Q: The target is 4-hydroxybenzoyl-CoA thioesterase from Streptomyces: MTRTFDIELVATTGDTNMVGNVYFATFIKWQGLCRELCLAKHAPSFLQRLDGDISALTESTSCKYLDELWVGDRVSVRMSIPWIRLHLMPLKFAYFRIDENGEKLVAQGEQMIACMRRNGREFQPGPWPAEMLALGEYMGSDIRRAFTT

The starting antibody Fv is: VH: QVQLLESGGKLVKPGGSLRLSCAASGFAFSNADMIWIRQAPGKGLEWISYISRDSDEIIYADSLMGRFTISRDNAKNSLYLQMNSLRTEDTAVYYCARALILEGDDSDYSLLIFHWGQGTLVTVSS VL: DIVMTQSPLSLPVTPGEPASISCRSSQSVGSIRGLYFLEWYLQKPGQSPQLLIYLNTFPYSGVPDRFSGSGSGTDFTLKISRVEAEDAGVYYCMQFKKYPITFGGGTKVEIK

Predicted structure:
Amino acid sequence: MTRTFDIELVATTGDTNMVGNVYFATFIKWQGLCRELCLAKHAPSFLQRLDGDISALTESTSCKYLDELWVGDRVSVRMSIPWIRLHLMPLKFAYFRIDENGEKLVAQGEQMIACMRRNGREFQPGPWPAEMLALGEYMGSDIRRAFTT
Amino acid sequence: QVQLLESGGKLVKPGGSLRLSCAASGFAFSNADMIWIRQAPGKGLEWISYISRDSDEIIYADSLMGRFTISRDNAKNSLYLQMNSLRTEDTAVYYCARALILEGDDSDYSLLIFHWGQGTLVTVSS
Amino acid sequence: DIVMTQSPLSLPVTPGEPASISCRSSQSVGSIRGLYFLEWYLQKPGQSPQLLIYLNTFPYSGVPDRFSGSGSGTDFTLKISRVEAEDAGVYYCMQFKKYPITFGGGTKVEIK
């Protein structure tokens, strides 16, 4: 069963440009918030390992803007994990504007994050730990090829 | 926070039947692959059976010779082992365990086991 | 079936000293990418087994730094750099390369 992890926000004046629409970089900030809240709720033991024997590197992030958001808008940011393989984990994001009448997709985002494992004083790419595979299991992600190509 | 609690272990006579249950909590059971493993008194660990999250893949150890049936009820977060034609050699602590089914390089299936239950003792004797 | 052979069967250790446990597989448990489908478990007295190391070298969450796995091909080792009292128990290796998954016979670590 595929799941998303969702957060709800209200756009503030600090999120907007001079015209009043949400600044494009704020969408990326919301990706970071969404993934960190997901880890805090569903994989807190992984968070406790970060900057010890494991680090997570954000290799890329992107956002496609389909419609505007304005100050005061209610926004639902919904994250999913399509698959986990070796050191790689893509994240997908969907942004919905919410009002009394329903919801509208206003943006789509993506990240690629990489698991880095301590080897002496340096980190090298390595497989995601079992607790992150368990998160993928919860999200309904494709994890069966976690140790293959 | 993950808990796996086996129940149903008891003394039975050879040739008897017994059903073990495993109650799961603290994780998305319906998305988890599950196994049974046993440990005879004073002996090592022996894998018994595997069931995929949707019950479309079920594998038994050859030593069971068709006497055991694994099943699950995802609505009740429960795993079961129906044991028939019990023998004295089946005396063991039975563990359920949470596993992840993974593919190997050569398309073989493999399992990563990372959460074990507490075990339930089955004794088969006259 | 892949046979897993552990040695020694019993390992008395003085607290603070290192310990080393060997596991040998009858066939390769390696992948093309150099990962080894091998796990190490600790079963403390009166408890169920606990995962220590997976894929030969990766510690599970919460496992102390003193535990490390190594080896290649068919020859693998679990090392404890400085044994502590809570490390007592039976250590098992397990391969998960092929069905049936199989365990080593166990190594009992005793604290002197």
């Amino acid at each position: 069963m595929t799941r998303t992890f969702d957060i709800e926000l209200v756009a503030t004046t600090g999120d907007t440009n001079m015209v009043g629409n949400v600044y494009f970089a704020t969408f990326i900030k919301w990706q970071g918030l969404c993934r960190e809240l997901c880890l805090a709720k569903h994989a807190p033991s992984f968070l406790q390992r970060l900057d010890g024997d494991i680090s997570a590197l954000t290799e890329s992030t992107s956002c496609k803007y389909l419609d505007e958001l304005w100050v005061g808008d209610r926004v639902s940011v919904r994250m999913s994990i399509p698959w986990i393989r070796l050191h790689l984990m893509p994240l997908k994001f969907a942004y919905f504007r919410i009002d009394e009448n329903g919801e509208k997709l206003v943006a789509q985002g993506e990240q690629m994050i990489a698991c880095m494992r301590r080897n002496g004083r340096e980190f090298q790419p390595g497989p995601w730990p079992a607790e992150m595979l368990a998160l993928g299991e919860y999200m309904g992600s494709d994890i069966r090829r976690a140790f293959t190509t | 926070q993950v808990q796996l609690l086996e129940s149903g272990g008891k003394l039975v006579k050879p040739g008897g039947s017994l059903r073990l249950s495993c109650a799961a909590s603290g994780f998305a059971f319906s998305n988890a692959d599950m196994i049974w493993i046993r440990q005879a008194p004073g002996k090592g660990l022996e894998w018994i059976s595997y069931i995929s999250r949707d019950s479309d893949e079920i594998i038994y150890a050859d030593s069971l010779m068709g006497r055991f049936t694994i099943s699950r009820d995802n609505a009740k977060n429960s795993l079961y082992l129906q044991m028939n034609s019990l023998r004295t050699e089946d005396t063991a602590v039975y563990y359920c365990a949470r596993a992840l089914i993974l593919e190997g390089d050569d398309s073989d299936y493999s399992l990563l086991i990372f959460h074990w239950g507490q075990g339930t003792l089955v004794t088969v004797s006259s | 079936d892949i046979v897993m052979t552990q040695s020694p069967l019993s390992l008395p250790v003085t607290p603070g000293e290192p310990a080393s446990i060997s596991c040998r597989s009858s066939q390769s448990v390696g992948s093309i990418r150099g990962l080894y489908f091998l796990e190490w478990y600790l079963q403390k007295p009166g408890q169920s087994p606990q995962l220590l190391i997976y894929l030969n070298t990766f510690p599970y969450s919460g496992v102390p730094d003193r535990f490390s796995g190594s080896g290649s091909g068919t020859d693998f080792t679990l090392k404890i750099s400085r044994v502590e009292a809570e490390d007592a128990g039976v250590y098992y290796c397990m391969q998960f390369k092929k069905y049936p998954i199989t365990f080593g016979g166990g190594t009992k670590v005793e604290i002197k």

A: Every structure and outcome here is predicted from a modelled interface, not measured.

Q: Numbering each chain sequentially, with H: for heavy, L: for light and no prefix for the target, what does H:L100E/L:F96L do?

A: It ranks worse than the start. H:Leu100 originally lies against Leu133 and Glu137, and L:Phe96 against Phe147. The candidate has no reliable pose, but a glutamate near Glu137 may be repelled, and leucine may cover Phe147 less well.

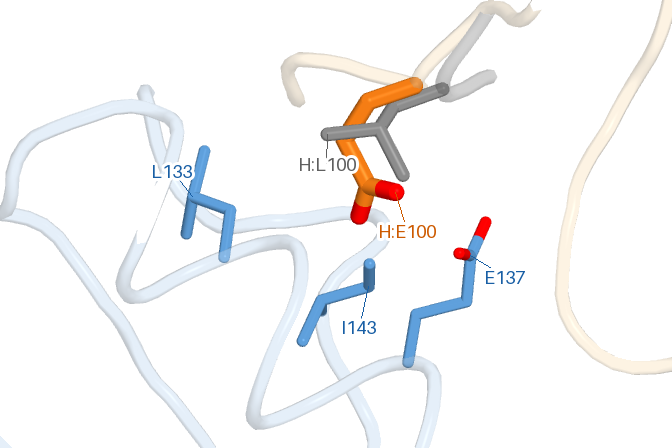
H:L100E is laid onto the earlier pose near Leu133, Glu137 and Ile143, with the old side chain gray, the new orange and target residues blue. Throughout, dashed lines are the polar contacts of just the one model drawn; some don't hold up in repeat predictions, and the text doesn't count them.

Q: What about H:I101S/L:Y54I?

A: The predicted effect is strongly negative, leaving no trustworthy pose. H:Ile101 rests on Arg144, while framework residue L:Tyr54 touches Pro129 and hydrogen-bonds to Arg117 and the Ala130 backbone. Serine offers less packing surface and isoleucine lacks the hydroxyl, so either could contribute.

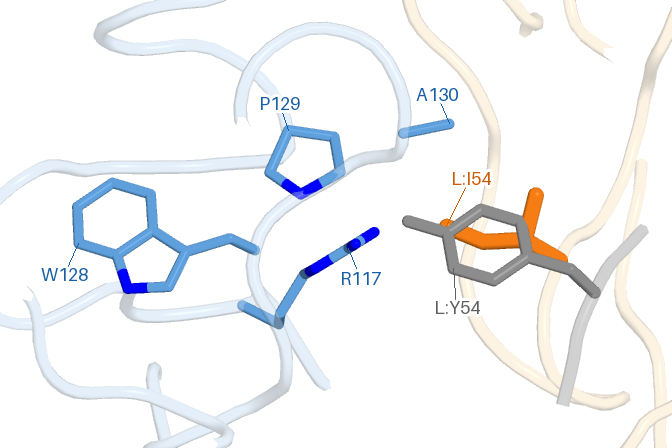
L:Y54I is shown with Arg117, Trp128, Pro129 and Ala130.

Q: And H:R98E/L:L35I?

A: This ranks far worse and cannot be placed confidently. H:Arg98 forms a salt bridge with Glu137, which charge reversal probably turns into repulsion. L:Leu35 only grazes Leu86 and Phe147, though its replacement may also matter.

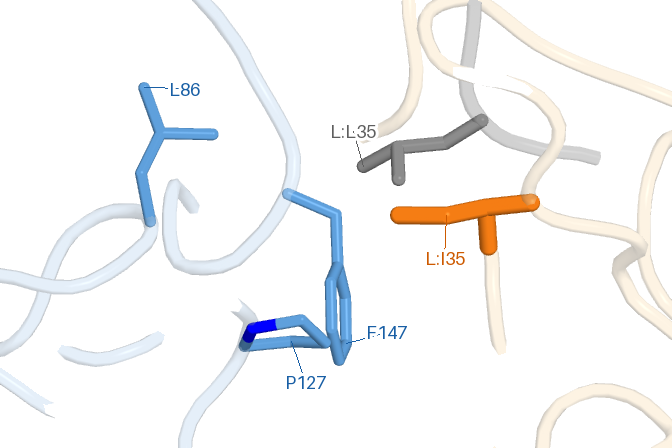
L:L35I appears beside Leu86, Pro127 and Phe147.

Q: How does H:E103F/H:D105F fare?

A: The modelled interface deteriorates sharply, and the pose becomes uncertain. In CDR-H3, H:Glu103 lies along Arg144 and Arg145, sharing a backbone hydrogen bond with Arg144, while H:Asp105 skims Phe147 and Thr148. Two bulky, uncharged rings plausibly suit this basic stretch poorly.

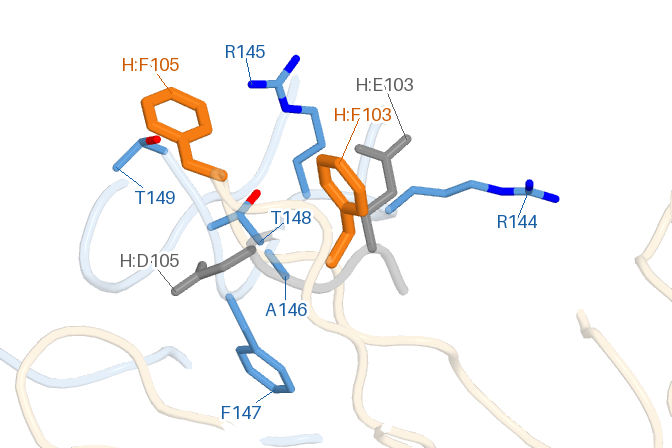
H:E103F/H:D105F is laid onto the earlier pose beside Arg144 through Thr149.

Q: What does H:G104L do alone?

A: It ranks worse, with no dependable pose. H:Gly104 hardly reaches Thr148, so contacts explain little. A bulky hydrophobic side chain may disturb the loop's shape.

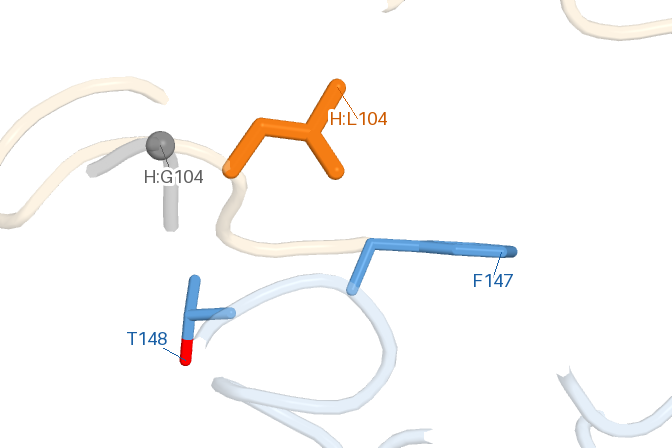
H:G104L is shown with Phe147 and Thr148.

Q: What happens with L:R33E?

A: The modelled interface improves, making this the best design so far. This CDR-L1 position keeps its contact with Leu86 and adds Thr149. Negative charge may be more welcome near the target's C-terminal stretch, which carries Arg144 and Arg145.

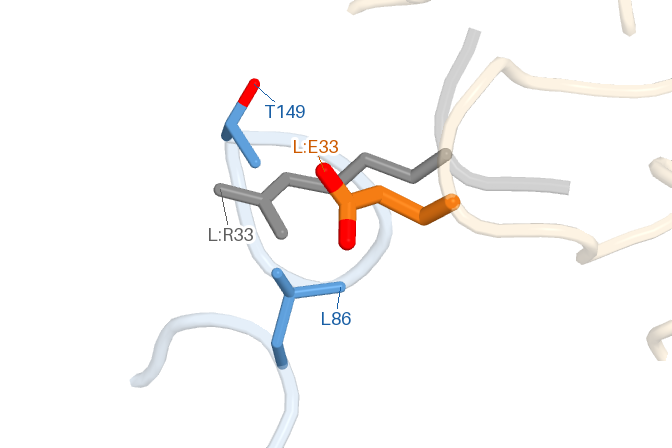
L:R33E appears with Leu86 and Thr149.

Q: Building on that, what about H:I101V/H:G104Y?

A: It ranks far worse and lacks a credible pose. Valine shortens the side chain resting on Arg144, and tyrosine puts a large ring where glycine just brushes Thr148. A disturbed loop would fit the H:G104L result, but the two effects cannot be separated.

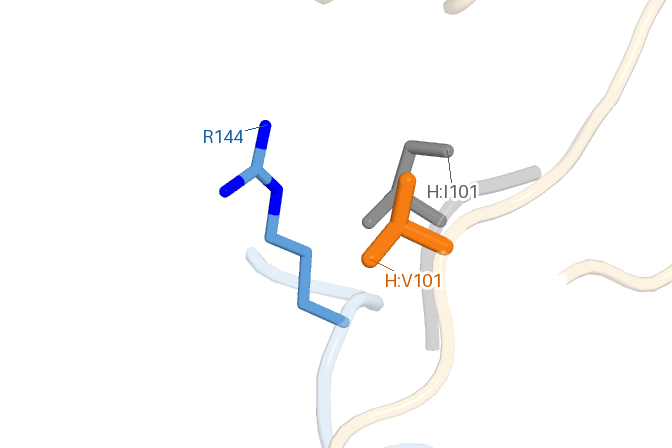
H:I101V is shown beside Arg144.

Q: And H:A32R/H:I101P?

A: The predicted effect is very negative, and the new contacts are uncertain. H:Ala32 sits at the edge of Glu137, where arginine may lack room despite its complementary charge. Proline could distort CDR-H3 and lose the packing of H:Ile101 on Arg144.

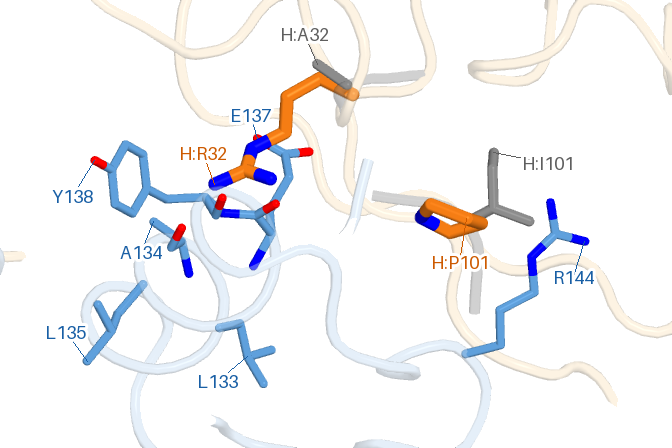
H:A32R/H:I101P is laid onto the earlier pose near Leu133, Glu137, Tyr138 and Arg144.

Q: What comes of H:I101Y/H:E103W?

A: The modelled interface deteriorates badly, with no settled pose. In the best design so far, H:Ile101 meets Arg144, and H:Glu103 bonds to that residue's backbone and forms a salt bridge with Arg145. Tryptophan cannot make that bridge, and both rings may be too large.

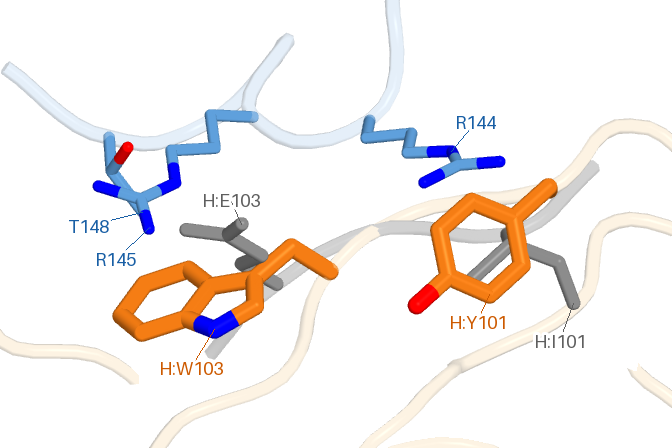
H:I101Y/H:E103W appears with Arg144, Arg145 and Thr148.

Q: How about L:P59L?

A: The ranking is about the same, so proline stays. Either residue makes only glancing contact with Arg49, suggesting that little depends on this CDR-L2 side chain.

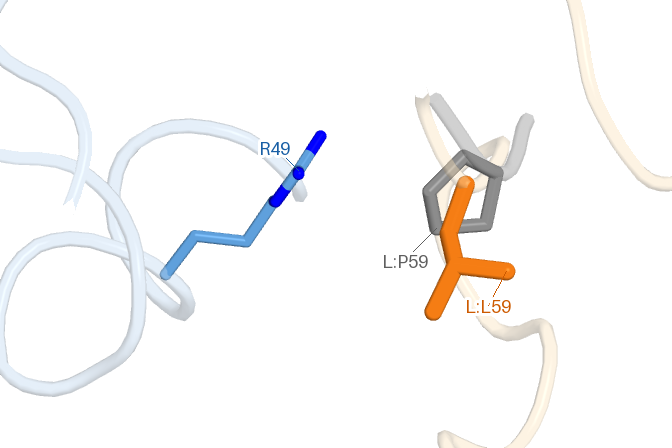
L:P59L is shown beside Arg49.

Q: What is the effect of H:L102F/L:F37L?

A: The candidate ranks far worse, and its pose is unreliable. H:Leu102 lies against Arg144 and Phe147, with L:Phe37 also pressing on Phe147. Enlarging one side chain and shrinking the other may spoil the fit around that ring.

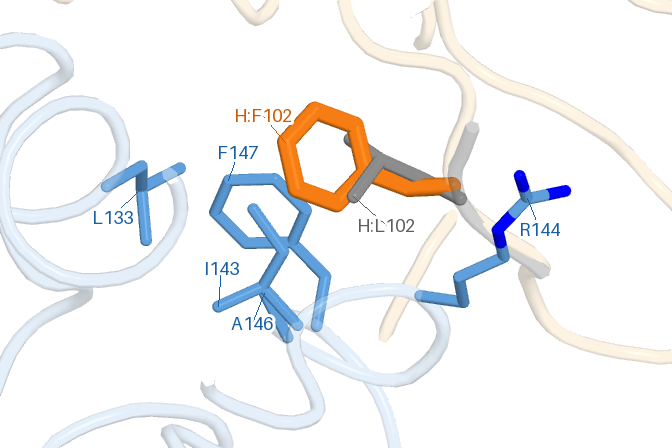
H:L102F is shown with Leu133, Ile143, Arg144, Ala146 and Phe147.

Q: What does L:S31N/L:F58Y do?

A: It ranks better, and both replacements carry forward. L:Ser31 has no stable target contact, whereas the longer L:Asn31 hydrogen-bonds to the Phe147 backbone. L:Tyr58 preserves the ring's packing on Arg117 and Pro127. The new bond is a plausible contributor, although neither replacement is tested alone.

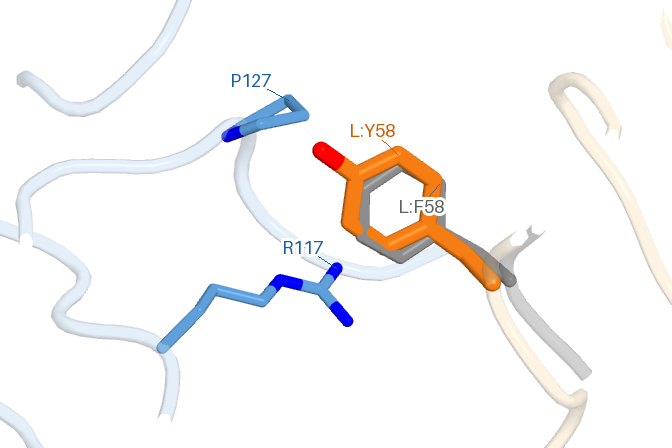
L:F58Y appears beside Arg117 and Pro127.

Q: And H:N31L/H:R53Y?

A: The predicted effect is strongly negative, with no convincing pose. H:Asn31 in CDR-H1 hydrogen-bonds to the backbones of Met1, Glu137 and Tyr138, which a leucine side chain cannot do. Replacing H:Arg53 in CDR-H2 removes a like charge near Arg144, but the lost bonds or tyrosine's bulk may outweigh any relief.

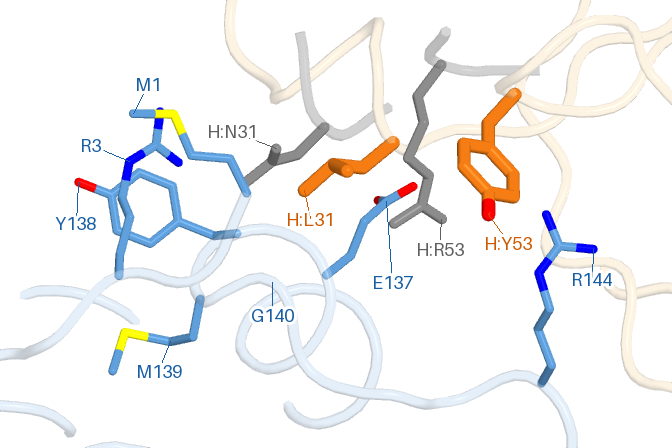
H:N31L/H:R53Y is shown near Met1, Glu137, Tyr138 and Arg144.

Q: How does H:F114L/L:F37Y fare?

A: The modelled interface improves, and both are kept. H:Phe114 rests on Ala134, whereas leucine only skims Ala130 and Ala134. L:Tyr37 retains the ring against Phe147. Elsewhere, H:Asn31 loses contact with Met1 and H:Leu102 with Arg144, so the contacts do not explain the gain.

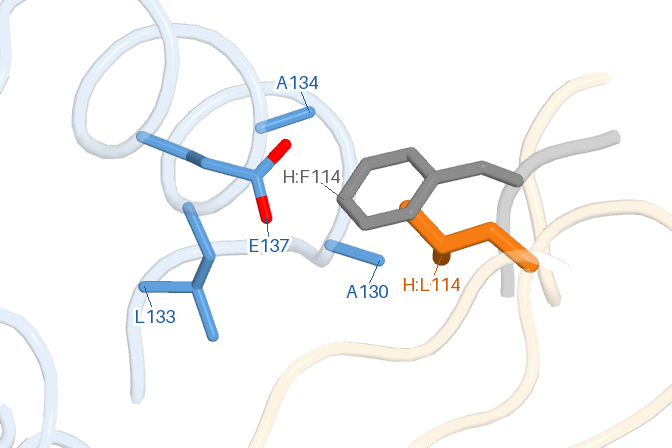
H:F114L appears with Ala130, Leu133, Ala134 and Glu137.

Q: What about L:V29L/L:E33D?

A: The predicted effect is roughly neutral, so neither is adopted. Neither L:Val29 nor L:Leu29 consistently reaches the target. L:Asp33 keeps the contacts with Leu86 and Thr149 and adds hydrogen bonds to Thr148 and Thr149. The shared negative charge may matter more than those extra bonds.

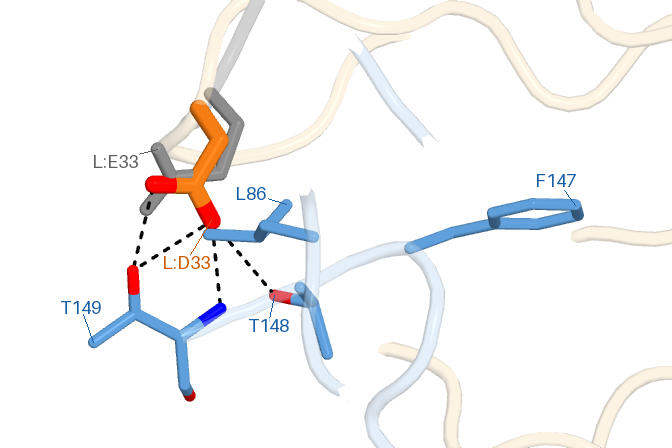
L:E33D is shown with Leu86, Phe147, Thr148 and Thr149.

Q: What happens with H:R98L/H:A99S?

A: It ranks worse. Leucine gives up the salt bridge to Glu137, while H:Ser99, like alanine, merely grazes that residue. H:Arg53 now pairs with Glu137 and H:Asn31 regains its Met1 bond, but H:Asp33 brings a like charge close to Glu137. Losing H:Arg98 is a likely cause, consistent with the earlier charge reversal.

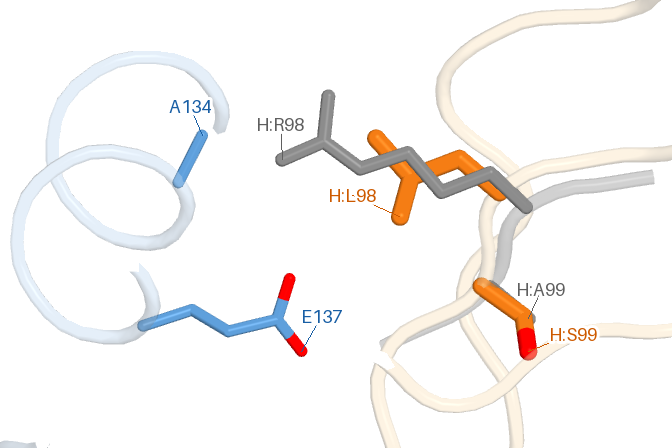
H:R98L/H:A99S appears beside Ala134 and Glu137.

Q: And H:L102I/H:G104N?

A: The predicted effect is positive, so both carry forward. Their own contacts are unchanged: H:Ile102 lies against Phe147 and H:Asn104 brushes Thr148. Elsewhere, H:Ile101 gains packing on Arg144 and H:Leu114 on Ala130, L:Tyr54 shifts its backbone bond from Ala130 to Trp128, and H:Asn31 loses Glu137. CDR-H3 may settle differently, with asparagine tolerating glycine-like backbone shapes better than leucine or tyrosine, but neither replacement can take sole credit.

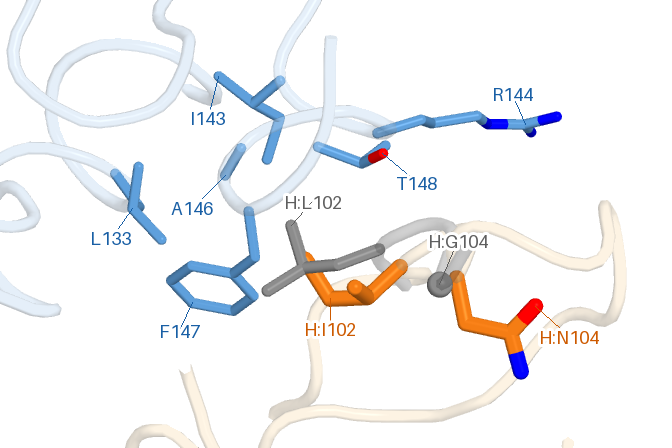
H:L102I/H:G104N is shown with Leu133, Ile143, Arg144, Phe147 and Thr148.

Q: Which design is best overall?

A: This last candidate, combining H:L102I/H:G104N/H:F114L with L:S31N/L:R33E/L:F37Y/L:F58Y. It ranks far better than the start, and its predicted interface is moderately confident.

Its sequence is: VH: QVQLLESGGKLVKPGGSLRLSCAASGFAFSNADMIWIRQAPGKGLEWISYISRDSDEIIYADSLMGRFTISRDNAKNSLYLQMNSLRTEDTAVYYCARALIIENDDSDYSLLILHWGQGTLVTVSS VL: DIVMTQSPLSLPVTPGEPASISCRSSQSVGNIEGLYYLEWYLQKPGQSPQLLIYLNTYPYSGVPDRFSGSGSGTDFTLKISRVEAEDAGVYYCMQFKKYPITFGGGTKVEIK

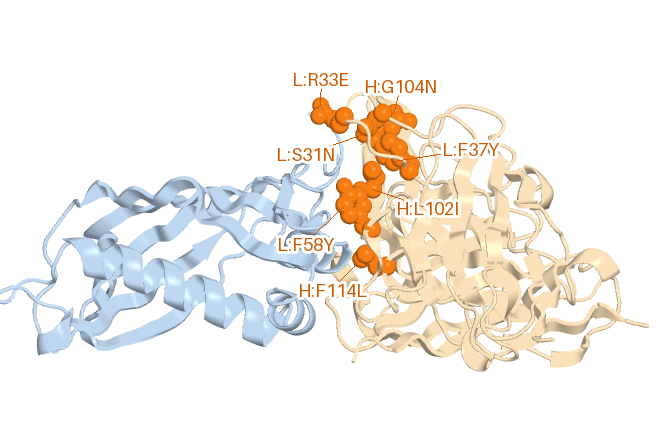
The final complex shows the target in pale blue and the binder in pale orange, with side chains that differ from the start as orange spheres.

Q: What does this target want from a binder?

A: The predictions favor close hydrophobic packing around Phe147, supplied by H:Ile102, L:Leu35, L:Tyr37, L:Tyr54, L:Leu55 and L:Phe96, with L:Asn31 bonding to its backbone. They also favor complementary charges: H:Arg98 against Glu137, H:Glu103 against Arg145, and an acidic residue such as L:Glu33 near the C-terminus. Aliphatic H:Leu100 covers Leu133 and Ile143, H:Ile101 rests on Arg144, and the rings of L:Tyr54 and L:Tyr58 meet Pro129 and Pro127.

The predictions disfavor candidates that remove those salt bridges, replace H:Ile101, put acids beside Glu137 or add bulky hydrophobic groups from H:101 through H:105, though most of that evidence comes from paired replacements. Around Phe147, the favored candidates keep aromatic residues aromatic and aliphatic ones aliphatic.